# Side-chain changes in a minibinder against a spider protease domain

A tryptophan on a β-strand marks the binding site on this target, a ubiquitin-like protease family profile domain-containing protein from Trichonephila. The starting binder is a 63-residue miniprotein.

Target sequence: MQMFTVLSQEKATSPYFQGVYSRDTLPSLQENMCAIVNSDDSSQPGTHWLALFVNDKRELEFYDSFGQPPVFYNISTTIYLDVLWNSKVFQSPTSNVCGQYCIYFLFKRCQGYSMHYILNQLYINDFQMYQFVKKRYGVRFVFRK

Starting binder: MALPEEIKEHLRRPIANMKEEDGIVRLTFTEEELELISQVSHEDLIEFMKQGLPAEERERARR

Modelled complex:
């Protein structure tokens, strides 16, 4: 199954989740909306998955398991007065679990846990993210990187 | 395709004021700053903002 299917069917995320987009197709998100975006344009196969959540103060929360800012991926955020992103690197450069990190972030965030809380939990690593998605949604997710 | 010098001047404040706390970086624009930058191409703005990234982060990204 694709990330779209997981996040659309998951009760915690479905009220907020808008879809999975390439960099060039990402719509403007409003308060209490979230999405997944690929670092590539729609003309490319897609290399890295990123999560976006716009909170009830209309601040953009940009989540990257590699800890890079939106501008690194050429993703414009200039429709938001406030943009937050994680600087902490969670994912090993040799793993292919960026989608699992994004699903976990949105799963917790849409339940009302803050970005700060989620980023500072213990045991956030490649194995735990893989296991989270596998246990909750099955082993159908293989995200190429 | 450089940004107008006036726009660059207005962008220096928010870029210089980016702060990191507990693994979260925040970038904040005023409404006036956003109105000004909405008048320029996204490509030019992105390229200018990349110049504000620490050199270490730019090198890591190339790997």
């Amino acid at each position: 199954m694709q990330m779209f299917t997981v996040l659309s069917q998951e009760k915690a995320t479905s009220p907020y989740f808008q879809g999975v987009y390439s960099r060039d197709t990402l719509p403007s998100l409003q308060e209490n909306m979230c999405a997944i975006v690929n670092s590539d344009d729609s003309s490319q196969p897609g290399t890295h998955w990123l999560a976006l959540f716009v909170n009830d103060k209309r601040e953009l929360e940009f989540y990257d398991s590699f800890g890079q800012p939106p501008v690194f991926y050429n993703i414009s955020t200039t429709i938001y007065l406030d943009v937050l992103w994680n600087s902490k690197v969670f994912q090993s450069p040799t793993s292919n679990v960026c989608g699992q990190y994004c699903i976990y972030f949105l799963f917790k965030r849409c339940q009302g846990y803050s970005m700060h809380y989620i980023l500072n939990q213990l045991y956030i690593n490649d194995f735990q993210m893989y296991q989270f998605v596998k246990k909750r949604y099955g082993v159908r997710f293989v995200f190429r990187k | 395709m450089a940004l107008p010098e006036e726009i660059k001047e207005h962008l220096r404040r928010p870029i210089a004021n980016m702060k990191e706390e507990d693994g979260i970086v925040r970038l904040t624009f005023t409404e006036e700053e956003l109105e000004l930058i909405s008048q320029v191409s996204h490509e030019d703005l992105i390229e200018f903002m990349k110049q504000g990234l620490p050199a270490e982060e730019r090198e890591r990204a190339r790997r």

The binder's second strand pairs with the target's strand around that tryptophan, W85. Backbone hydrogen bonds join binder G23, V25, L27 and F29 to target S87, W85, V83 and L81, respectively. The binder's second and third helices cover the target's neighbouring loop and short helix, from V71 to L81.

All structures and binding outcomes here are computed by a model, not measured. Each design is made from the best design so far and compared with it, and changes always refer to binder residues.

## R26→D + L27→F + F29→E + T30→P

Variant R26→D + L27→F + F29→E + T30→P shows a large loss in predicted affinity and is set aside. The model cannot place it reliably. Originally, binder R26 forms salt bridges with target E59 and D82, L27 and F29 pair with the target's backbone, and T30 only grazes target L81. Aspartate could repel the acidic pair, and proline could distort the loop after the strand, but the effects cannot be separated.

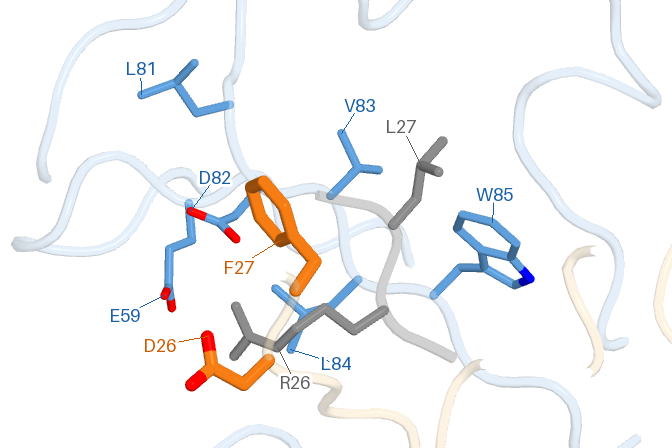
L27→F and R26→D laid onto the earlier design's pose near target E59, D82 and W85, with old side chains gray, new ones orange and target residues blue. These views use one predicted model apiece and draw its polar contacts as dashes; the text counts only contacts that most of the models share.

## V25→I + R60→L

Through V25→I + R60→L, predicted affinity holds steady, and neither change is kept. Isoleucine, β-branched like valine and suited to a strand, preserves the backbone bond and packing with target W85 while also reaching S87. Binder position 60, in the third helix, only brushes target Q68 with either side chain.

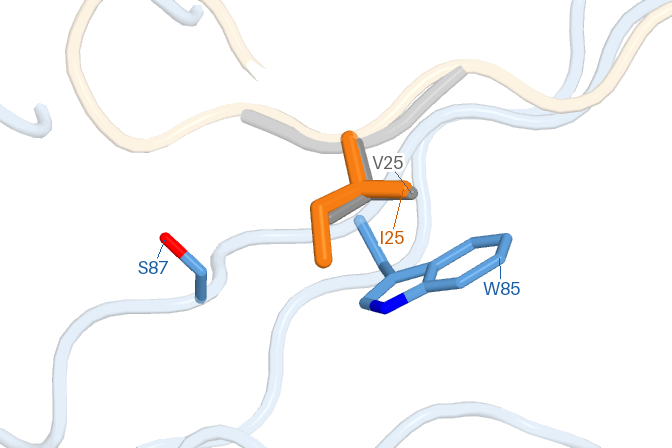
V25→I beside target W85 and S87.

## T28→S + G52→E

With T28→S + G52→E, the binder is expected to bind more tightly, and both changes carry forward. On the pairing strand, serine retains threonine's hydrogen bond to target D82 but loses its packing there. Position 52 has no lasting target contact either way, though replacing glycine may stabilize the third helix. Binder D22 also gains a backbone hydrogen bond with target N120.

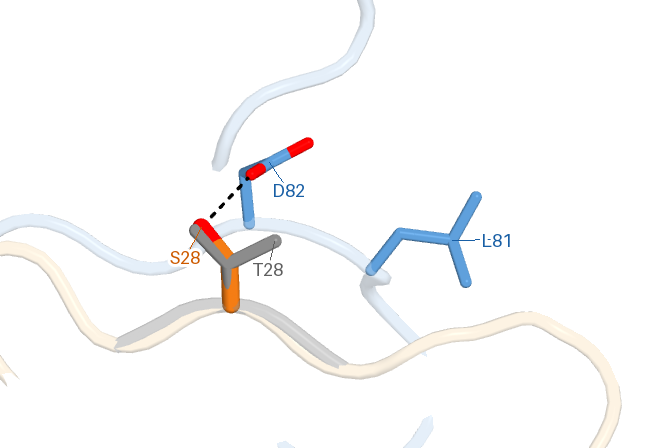
T28→S beside target L81 and D82.

## S28→T

Restoring threonine with S28→T gives no appreciable change in predicted affinity, so serine stays. Both hydroxyls bond to target D82, and threonine's renewed packing brings no evident benefit. This points to G52→E as the likelier source of the preceding gain.

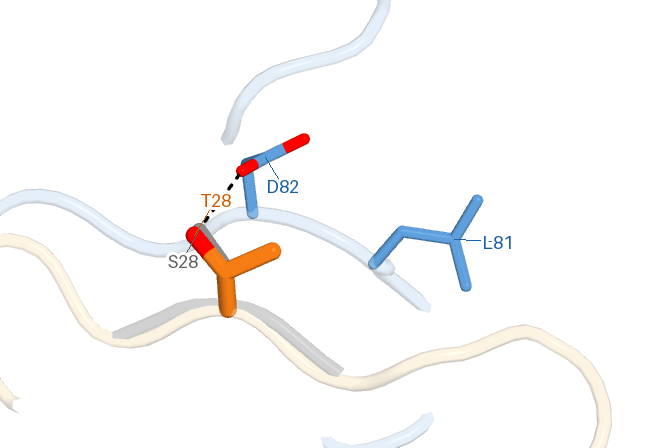
S28→T beside target L81 and D82.

## P54→A

P54→A raises predicted affinity and joins the best design so far. Neither residue makes steady contact with the target, but the neighbouring binder L53 now rests against target W85. Proline lacks the amide hydrogen that helical bonding needs, so alanine plausibly lets the third helix sit better.

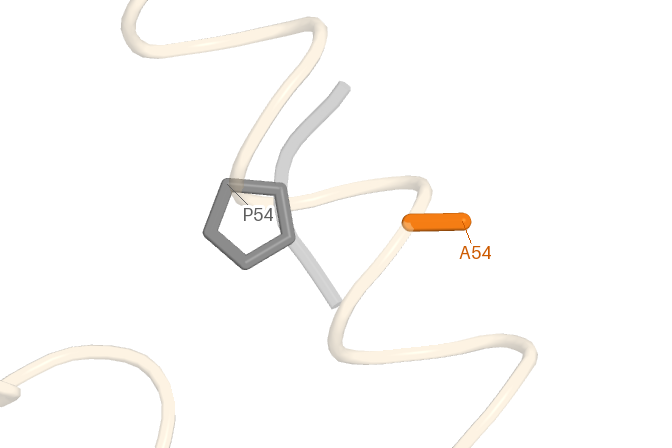
P54→A, with the old binder laid onto the new pose and no target residue close enough to draw.

## L27→P + M49→V

With L27→P + M49→V, the binder is expected to bind far less tightly, and the pair is dropped. No dependable pose emerges. Binder L27 had bonded to the backbone of target V83 and lain against W85, while M49, in the third helix, only skimmed V71. Proline cannot donate a backbone hydrogen bond, making disrupted strand pairing a likely cause, although valine may contribute.

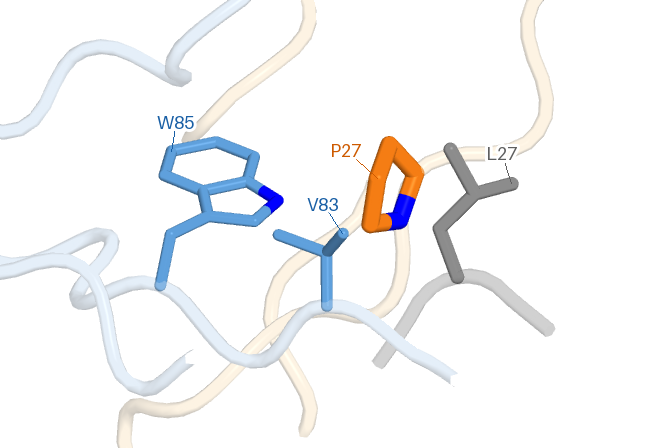
L27→P beside target V83 and W85.

## V25→L + R26→K + F29→L + L45→D

Variant V25→L + R26→K + F29→L + L45→D shows a loss in predicted affinity and is not kept. Binder L25 and L29 preserve their backbone bonds, and L25 adds contact with target S87. K26 keeps the salt bridge to target E59 but merely packs against D82. In the third helix, D45 replaces a glancing contact with hydrogen bonds to target S76 and T78, while binder L34 loses T78. The cost of partly burying a charge could outweigh those bonds, though no change is isolated.

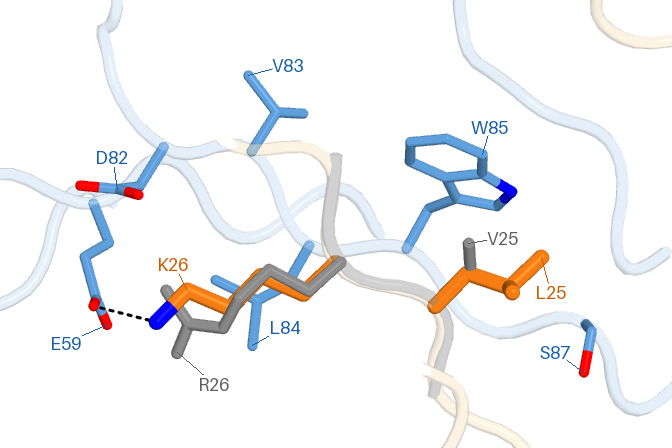
R26→K and V25→L beside target E59, D82, W85 and S87.

## E47→A

After E47→A, predicted affinity holds steady, and glutamate is retained. This third-helix position has no persistent target contact in either form. Added packing elsewhere, of binder L34 on target Y80 and binder I46 on target S76, brings no evident gain.

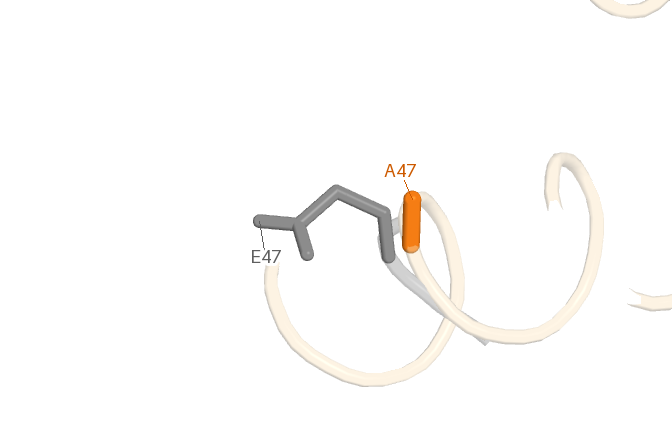
E47→A, with no target residue close enough to draw.

## E35→D

With E35→D, the binder is expected to bind about as tightly, so the change is not adopted. It shortens a second-helix side chain while preserving its charge, and neither form engages the target.

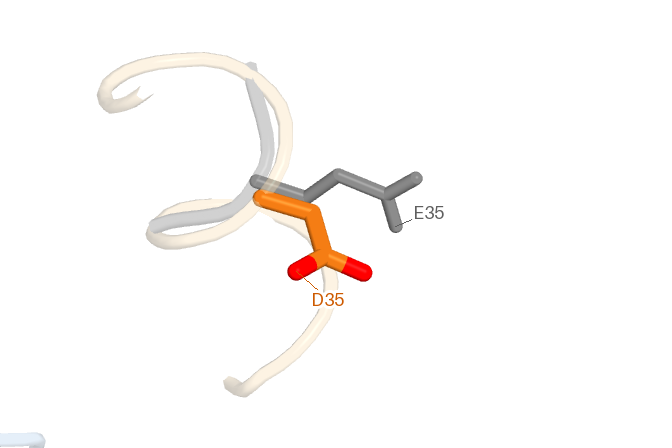
E35→D, with no target residue close enough to draw.

## I24→V + R26→E + L53→R

Variant I24→V + R26→E + L53→R shows a large predicted loss and is discarded. Its pose is too uncertain to give contacts. Valine shortens binder I24, which had nestled among target L84, M115, H116 and L119. Glutamate reverses the charge facing target E59 and D82, and arginine puts a charge where leucine met target P69 and W85. Any of these could contribute.

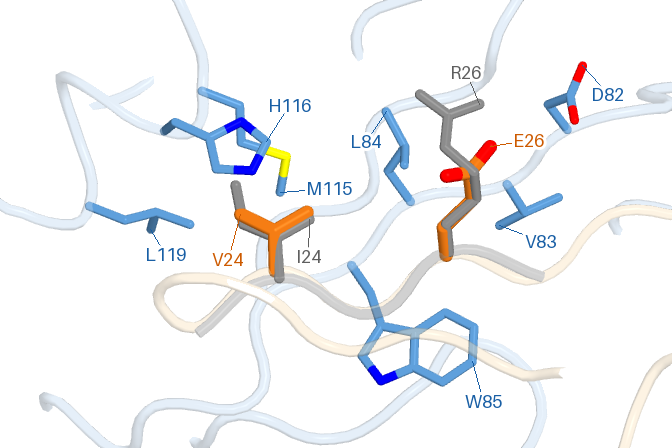
I24→V and R26→E beside target D82, L84, M115, H116 and L119.

## R26→Q

Under R26→Q, predicted affinity is essentially unchanged, and arginine stays. Glutamine gives up both salt bridges but hydrogen-bonds to target D82 and still lies against L84. A positive charge thus appears dispensable here when a neutral polar side chain takes its place.

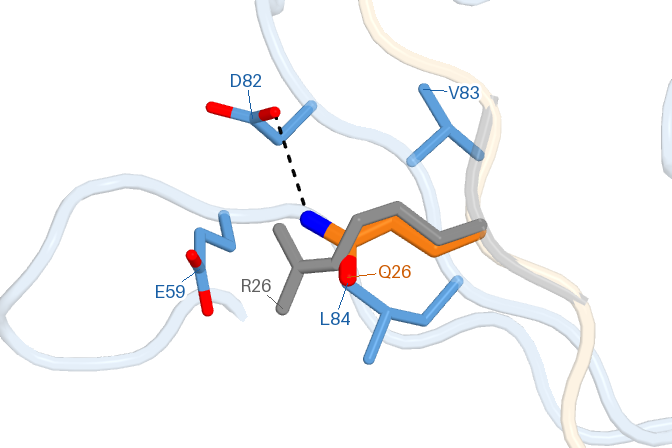
R26→Q beside target E59, D82 and L84.

## L27→E + L34→H

With L27→E + L34→H, the binder is expected to bind much less tightly, and both changes are dropped. Binder E27 keeps the backbone bond to target V83 and the contact with W85. In the second helix, H34 trades packing on target T78 for packing on I79, keeps L81, and hydrogen-bonds to the backbone of T78 and I79. Binder K50 loses contact with target F72. The surviving contacts do not explain so large a loss, but polar groups may be costly to bury at these formerly nonpolar positions.

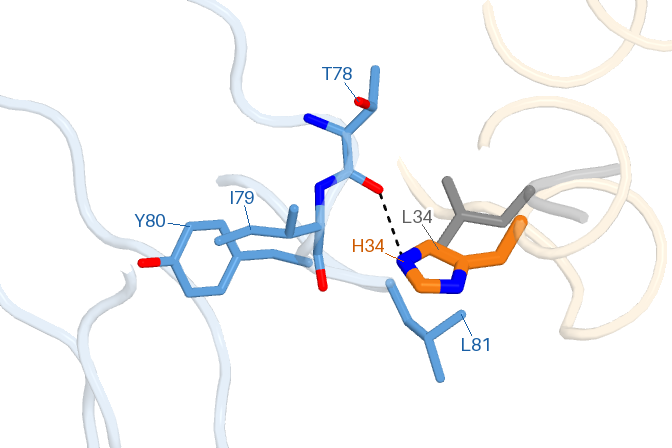
L34→H beside target T78, I79, Y80 and L81.

## R26→K + E31→R + E57→L

Variant R26→K + E31→R + E57→L shows a gain in predicted affinity and becomes the best design so far. Binder K26 keeps only the salt bridge to target E59 and packs against D82 and L84. R31, in the second helix, lies on target L81 as glutamate did. Position 57, previously without steady contact, now meets target P69 and F72. Binder L53 and A54 also reach F72, and L34 reaches Y80. Wider nonpolar coverage by the third helix is a plausible explanation.

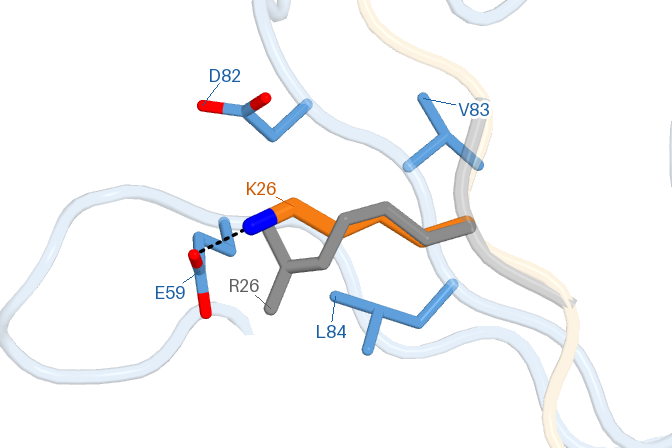
R26→K beside target E59, D82 and L84.

## M1→S + P14→A + K19→T + L53→V

Through M1→S + P14→A + K19→T + L53→V, predicted affinity rises, and all four carry forward. Only position 53 has steady target contact, where valine keeps target P69 and F72 and exchanges W85 for V71. The smaller side chain may fit this patch better. The others, at the N-terminus and in the first helix and first strand, could act through the binder's fold, particularly the removal of a helical proline.

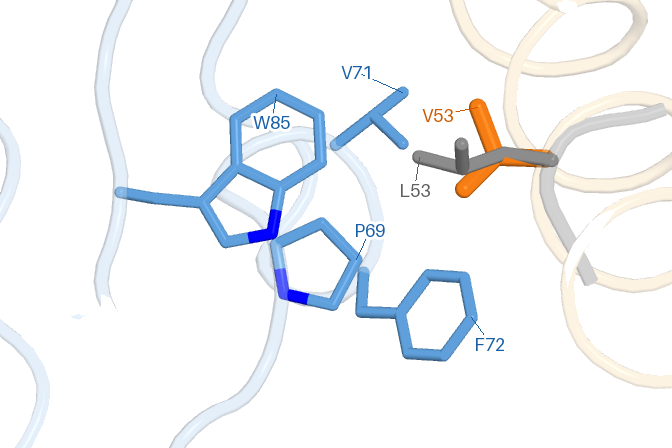
L53→V beside target P69, V71, F72 and W85.

## F29→M + L34→V + I37→V + L45→Y

With F29→M + L34→V + I37→V + L45→Y, the binder is expected to bind about as tightly, and the set is not kept. Binder M29 preserves the backbone bond to target L81, while V37 and Y45 still rest on T78. The shorter V34 retains L81 but loses T78 and Y80. Binder M49 gains target V71, and V53 and A54 lose F72. The region seems to tolerate this reshuffling of largely nonpolar side chains.

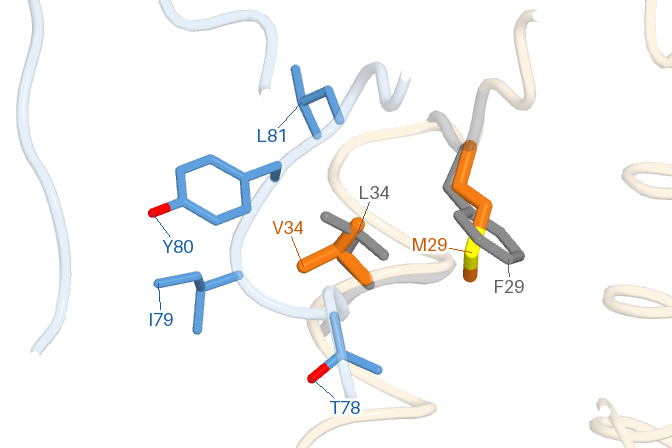
L34→V and F29→M beside target T78, Y80 and L81.

## K26→R

The reversal K26→R gives no appreciable predicted change, so lysine stays. Arginine restores the salt bridge to target D82 alongside that to E59, and binder K50 gains contact with target F72. The two basic residues look interchangeable, suggesting that the earlier gain with lysine came from E31→R, E57→L or both.

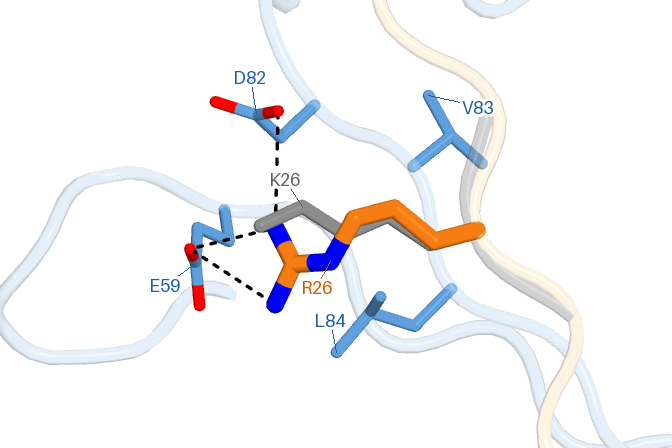
K26→R beside target E59, D82 and L84.

## E20→D + L27→M

After E20→D + L27→M, predicted affinity holds steady, and neither is adopted. Binder D20, on the first strand, still hydrogen-bonds to target S87. M27 keeps the backbone bond to target V83 and offers W85 another flexible, nonpolar side chain. Binder V53 and A54 again lose target F72 without evident cost.

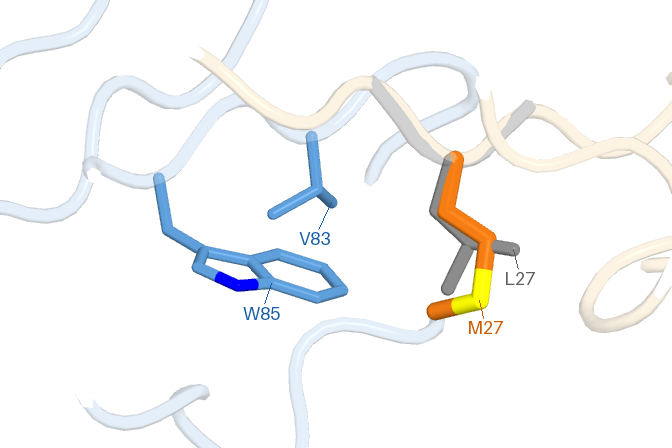
L27→M beside target V83 and W85.

## E20→T + I24→L + S28→M + K50→Q

With E20→T + I24→L + S28→M + K50→Q, the binder is expected to bind far less tightly, and the design is set aside. The model finds no trustworthy pose. The changes disturb three hydrogen-bonding residues: binder E20 to target S87, S28 to D82, and K50 to N74. Leucine also reshapes the side chain lodged among target L84, M115, H116 and L119. Which matters most is unresolved.

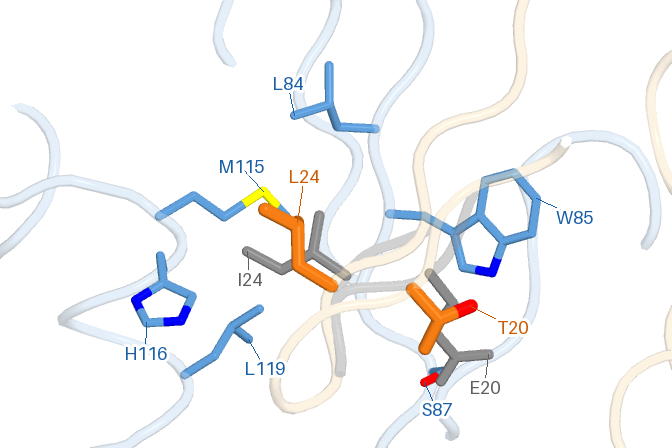
I24→L and E20→T beside target S87, L84, M115, H116 and L119.

## What the predictions favor

The best design overall carries M1→S + P14→A + K19→T + R26→K + T28→S + E31→R + G52→E + L53→V + P54→A + E57→L. It has a confidently modelled interface and is predicted to bind far better than the starting binder.

Final binder: SALPEEIKEHLRRAIANMTEEDGIVKLSFTREELELISQVSHEDLIEFMKQEVAAELRERARR

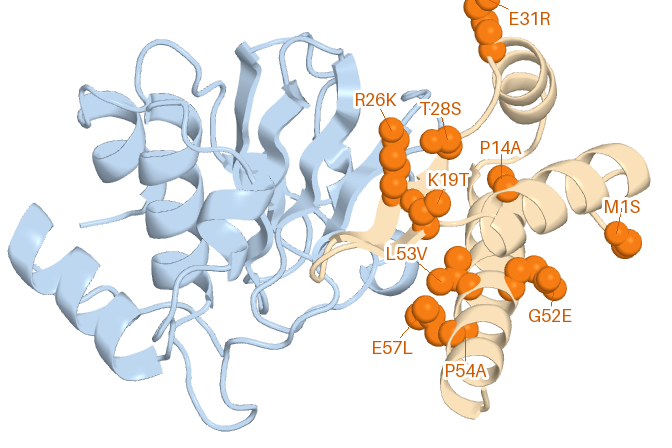
The whole final complex, with the target pale blue, the binder pale orange and side chains that differ from the start as orange spheres.

The predictions favor unbroken pairing of binder residues 23–29 with target L81–S87. Against target W85, valine or isoleucine suits binder position 25, and leucine or methionine suits 27. Isoleucine is the safest choice at 24, facing target L84, M115, H116 and L119, although its replacements appear only alongside other changes.

Near target E59 and D82, binder position 26 accepts arginine, lysine or glutamine, and 28 accepts serine or threonine. Glutamate or aspartate at 20 maintains the bond to target S87.

On the helices, the predictions favor largely nonpolar residues at binder 34, 37 and 45 over target T78–L81, and at 53 and 54 over target P69–F72. Leucine at 57 accompanies a predicted gain, though it is not among the final contacts. Replacing glycine at 52 and proline at 54 also appears helpful.

Proline in or just after the pairing strand, acids at binder 26, and charged or strongly polar residues at 27, 34, 45 or 53 are best avoided, with the caveat that each appears only in combination with other changes.